# Editing a minibinder against a Microbacteriaceae glutaredoxin family protein

The starting design is a 72-residue minibinder of helices and strands, and modelling cannot say with confidence how it sits on its target, a glutaredoxin family protein from Microbacteriaceae.

Target sequence: MAGRAAGGAIRGLAYAGRMSATVLTLVGKPGCHLCDDARGVVTQVLEGLDATRAAEVTLEERSILDDPALADRFAEEIPVLLIDGRVHNYWRIDAERLRQALVER

Starting design: MNLTVREVVRIIENGIRNLIKEVLLEFKDEREAERFMKALYRELRKRGRMLSIYRFRKDGNFYYEIDLRQDQ

Here is the predicted structure of the unmutated complex.
């Protein structure tokens, strides 16, 4: 019997738009208070974007504990915020500069 | 530009004392910038100066803008 889960249940809803045009990467580690602060600032900036732009931005978080290459590069500088793989801000995130970077092309 | 990390730390500390808003560092080479900044981050961390440091490129150069403004 070739069983499928539900055989037709809609699971891919809301994929009408393209993937996000901008990826934010916040590099940190568990138990890092500055990293928690940085996440708060980034989240606040994202919440302040208009809905169209917000839909184009994805925030991913990565831990130096999970990736030796990230640790080699950033262990002493976390938190680090990257925009599309390029370092944008170290340690304390400047909300206005981040907002401008996300609005400007 | 031939400032050492130690000299830049002094500039930053003096800037904070004198209420200067920021220090801007310019490098022509990305690898050189990364090596210098890694040493600078280490010294700033030792001194508890976890500042906001913004990195950008312009006209083929690499810039680090160091915000010296402290929380009020």

All structures and binding effects described here are inferred by computation, not observed in experiments. Each round edits the working design, the best variant up to that point, and is judged against it. Edited positions always belong to the binder.

## 1. Y41->M

What happens when methionine replaces tyrosine in the binder's second helix? The predicted effect is strongly positive. The binder now has a credible placement, with M41 resting against target E77, Y90 and W91. A flexible, nonpolar chain plausibly fits beside these two aromatic residues better than a bulky ring does. This variant becomes the working design.

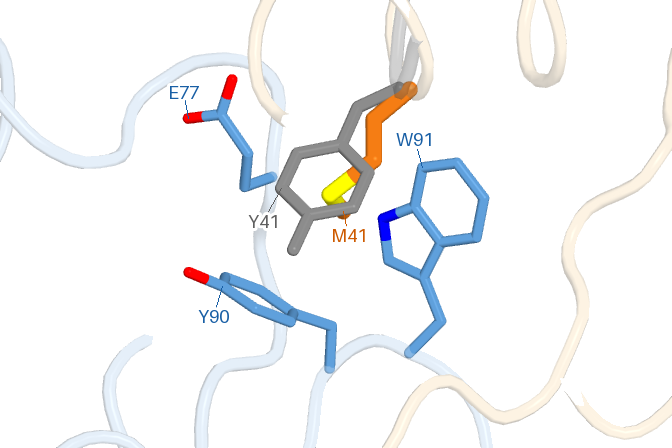
Y41->M with target E77, Y90 and W91, showing the old side chain in gray, the new one in orange and target residues in blue. Each close-up shows one of several predicted models, with close polar atoms joined by dashes; only those that persist from model to model count as bonds in the text.

## 2. I53->N

How does asparagine fare in place of isoleucine on the second strand? Its predicted effect is negative. I53 lies against target Y90 and W91, and its backbone hydrogen-bonds to target N89 and the Y90 backbone. N53 still meets N89 and Y90 but loses W91.

Elsewhere, binder K38 and M41 lose a salt bridge and packing, respectively, with target E77, and binder L44 leaves W91. New contacts with target F74, R86 and Y90 do not compensate. A polar group here seems to unsettle the wider interface, so I53 stays.

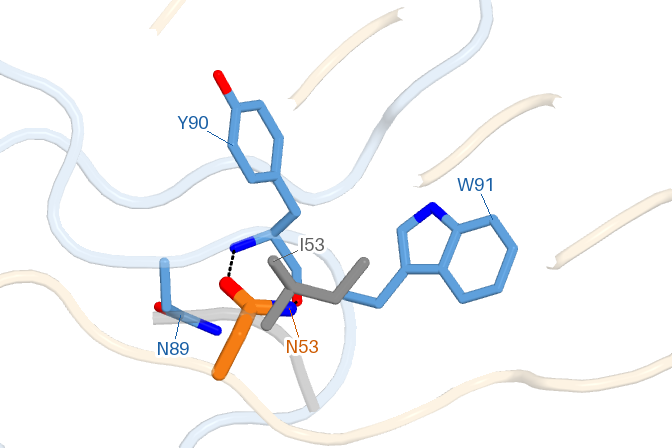
I53->N with target N89, Y90 and W91.

## 3. K38->Q

What follows from exchanging lysine for glutamine in the second helix? The predicted effect is strongly negative. K38 lies along target E77, forms a salt bridge with it and hydrogen-bonds to the backbone of target R73. The shorter, neutral glutamine only grazes target D72, R73 and E77, apparently offering little in return. The working design keeps K38.

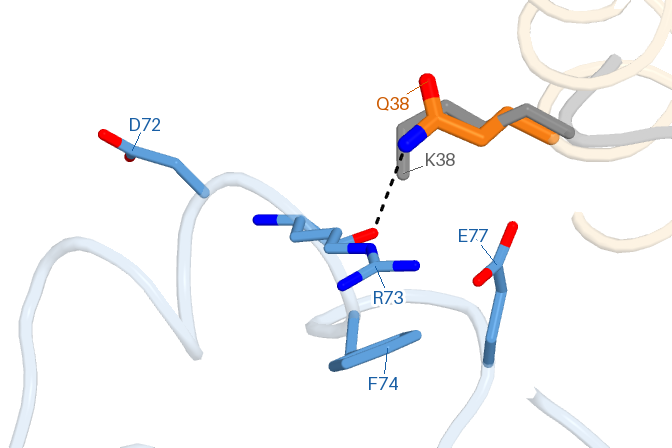
K38->Q with target D72, R73, F74 and E77.

## 4. M41->L/I53->L

What does leucine do at both this helix position and this strand position? Together the edits have a negative predicted effect, and neither is kept. L41 has the same target partners as methionine. L53 retains its packing and its backbone pairing with target Y90, but lacks the hydrogen bond to target N89. Shape may matter even among similar nonpolar residues, though this round cannot separate the two edits.

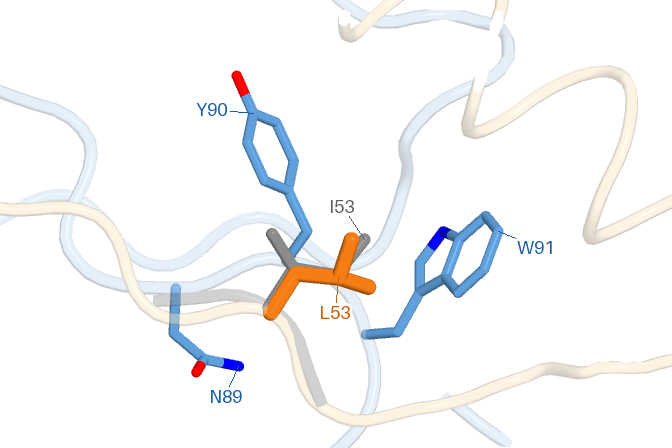
I53->L with target N89, Y90 and W91.

## 5. R49->F/D71->F

How does the design respond when two charged loop residues become phenylalanine? The predicted effect is positive, and both edits are carried forward. Binder position 49 only brushes target W91, before and after. D71 has a salt bridge with target R92, whereas F71 finds no lasting partner on the target. These contacts do not explain the gain, and neither edit can be credited alone.

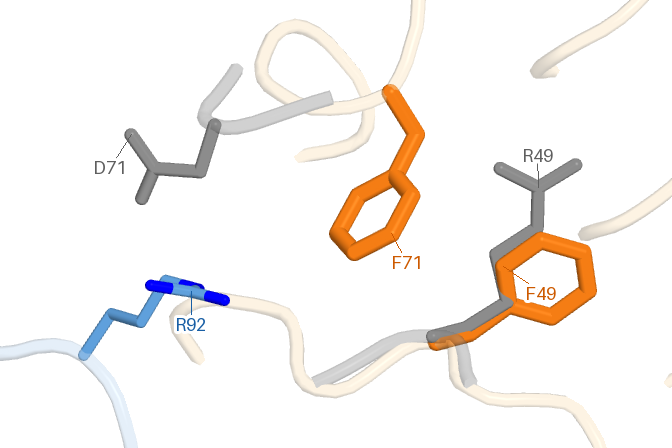
R49->F/D71->F with target R92.

## 6. K38->W

What if tryptophan takes the place of this helix lysine? The predicted effect is roughly neutral, so K38 remains. W38 gives up the salt bridge to target E77 and the hydrogen bond to target R73, but lies against both E76 and E77. Nearby, binder R42 trades its salt bridge with E76 for packing. Read alongside round 3, this suggests that broad surface contact can stand in for lysine's polar bonds.

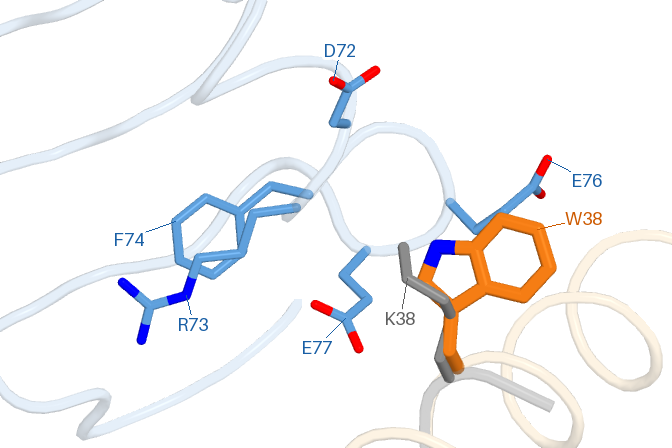
K38->W with target D72, R73, F74, E76 and E77.

## 7. S52->E

What comes of swapping serine for glutamate on the second strand? A large negative effect is predicted. S52 hydrogen-bonds to target N89 and the backbone of target R92. Glutamate still touches R92 but makes neither bond, and it brings a negative charge near target D94. The bond from the binder's I53 backbone to N89 also disappears. Lost hydrogen bonds and repulsion probably both contribute, and S52 stays.

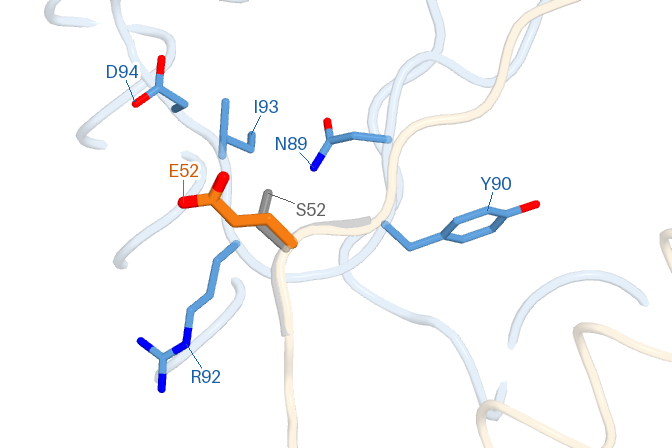
S52->E with target N89, Y90, R92, I93 and D94.

## 8. M41->I/S52->M

How do isoleucine in the helix and methionine in the strand perform together? Their predicted effect is strongly negative, and both are dropped. I41 still meets target E77, Y90 and W91. M52 rests on target R92 without serine's hydrogen bonds, while binder Y54 gains contact with target I93. The missing hydroxyl is a likely cause, as in round 7, but the branched I41 could share the blame.

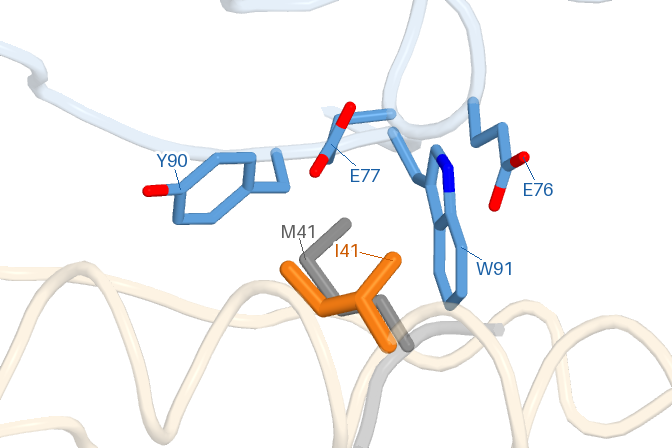
M41->I with target E76, E77, Y90 and W91.

## 9. M41->K

What does lysine do at helix position 41? Its predicted effect is strongly negative. K41 keeps methionine's contacts with target E77, Y90 and W91 and even adds a salt bridge to E77. One possible reading is that shielding a charge from water beside the aromatic rings costs more than the bridge returns. M41 is retained.

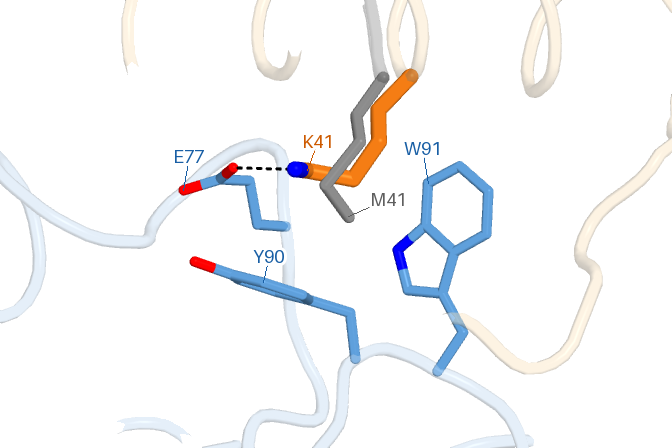
M41->K with target E77, Y90 and W91.

## 10. E34->K

What happens when a glutamate in the second helix becomes lysine? The charge reversal has a strongly negative predicted effect. Binder E34 forms a salt bridge with target R73, while K34 makes no persistent contact with the target. That arginine appears to favor an acidic partner, so the working design keeps E34.

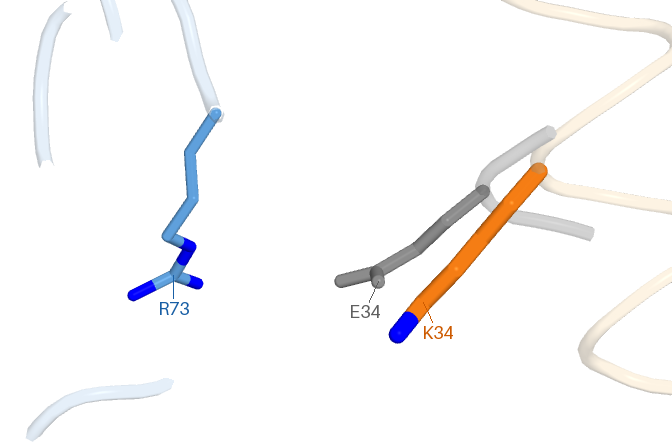
E34->K with target R73.

## 11. M41->Y

How does tyrosine fare at helix position 41 with the loop phenylalanines present? The predicted effect is negative by a wide margin. Methionine's packing against target E77, Y90 and W91 gives way to a binder that cannot be placed reliably. This mirrors round 1, and M41 stays.

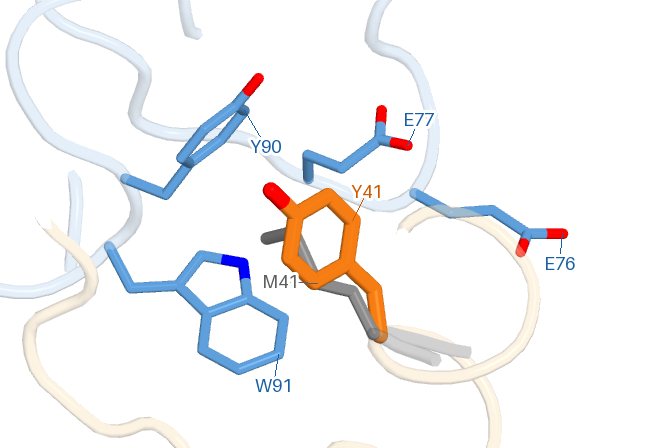
M41->Y with target E76, E77, Y90 and W91.

## 12. L51->K

What if lysine replaces leucine in the loop before the second strand? The effect is predicted to be negative. L51 makes only glancing contact with target Y90, W91 and R92. K51 gains a backbone-to-backbone hydrogen bond with R92, but neighboring binder M50 loses its own backbone bond to that residue. The loop may shift into a less favorable arrangement, and the edit is set aside.

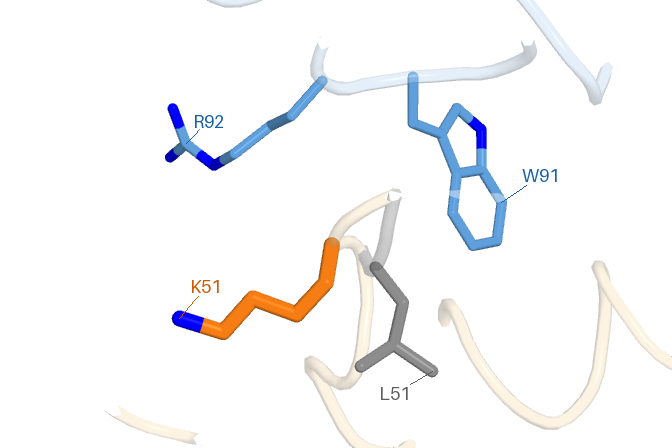
L51->K with target W91 and R92.

## 13. M50->P

How does the same loop take proline in place of methionine? The predicted effect is large and negative. Both residues touch target L34 and W91 and make a backbone hydrogen bond to target R92, so the contacts leave the result unexplained. Proline may strain the loop or fill the space less fully. M50 remains.

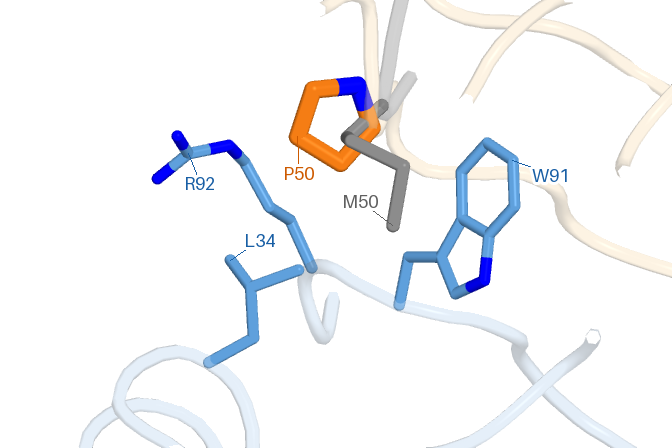
M50->P with target L34, W91 and R92.

## 14. I53->F

What does an aromatic ring do at strand position 53? Phenylalanine has a strongly negative predicted effect. It preserves isoleucine's backbone bonds to target N89 and Y90 and its packing with Y90 and W91, so no missing contact accounts for the drop. With rounds 2 and 4, this suggests a site suited to isoleucine's size and shape as well as its nonpolar character. I53 is kept.

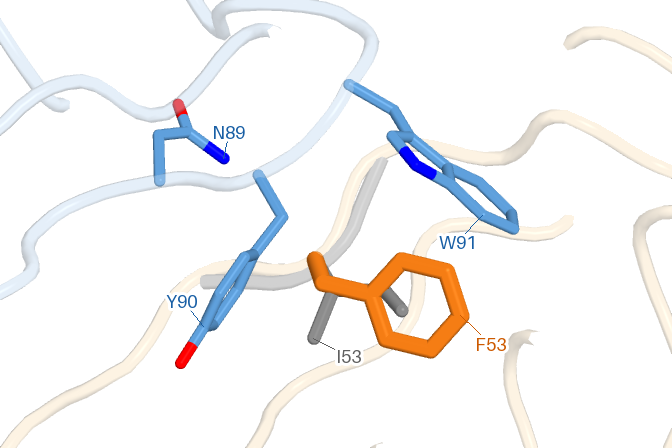
I53->F with target N89, Y90 and W91.

## 15. Y54->V

What results from exchanging tyrosine for valine on the second strand? The predicted effect is strongly positive, and V54 joins the working design. Y54 leans on target H88 and R97, whereas valine touches only R97. The contacts alone do not explain the gain. Valine favors strand conformations, and its smaller bulk may let the binder's strand settle more comfortably against the target's.

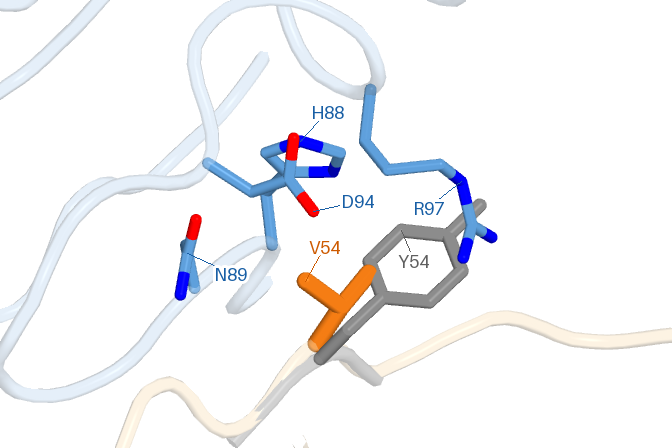
Y54->V with target H88, N89, D94 and R97.

## 16. L44->V

How does valine compare with leucine in the second helix? Here the predicted effect is negative. Both side chains contact target W91, so there is no change of partner to explain it. Valine's shorter reach and weaker preference for helices are possible causes. L44 stays.

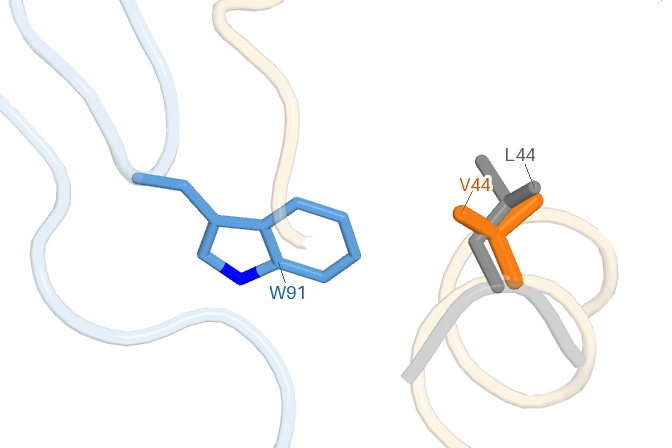
L44->V with target W91.

## What this target wants from a binder

The best design overall comes from round 15 and carries Y41->M/R49->F/Y54->V/D71->F. It ranks far above the start, and its interface is predicted with confidence.

Final design: MNLTVREVVRIIENGIRNLIKEVLLEFKDEREAERFMKALMRELRKRGFMLSIVRFRKDGNFYYEIDLRQFQ

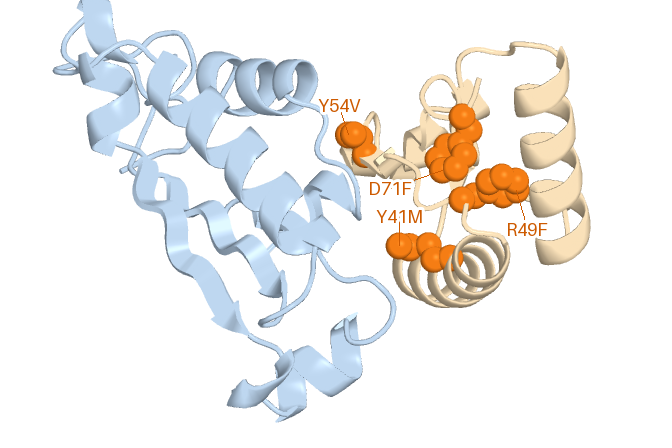
The whole final complex, with the target in pale blue, the binder in pale orange and side chains that differ from the start as orange spheres.

The predictions favor a binder that pairs a strand with the target's strand and covers target Y90 and W91 with well-fitted nonpolar side chains. Binder I53 and R55 supply the backbone pairing, to target Y90 and H88 respectively. Around the aromatic patch, the preferred binder residues are methionine at 41 and 50, leucine at 44 and isoleucine at 53. Along the strand, position 52 favors a small hydrogen-bonding serine, and position 54 favors compact valine over tyrosine.

Complementary charges surround this core. Binder K38, R42 and E65 pair with target E77, E76 and R97 respectively, although tryptophan does about as well at 38. Glutamate is strongly preferred to lysine at binder position 34, even though its bridge to target R73 is not among the final design's contacts.

The predictions argue against tyrosine or lysine at 41, asparagine or phenylalanine at 53, glutamine at 38, valine at 44, proline at 50, lysine at 51 and glutamate at 52. Several of these keep the same target partners or add a bond, so a side chain's shape, burial and backbone preference deserve as much attention as what it touches.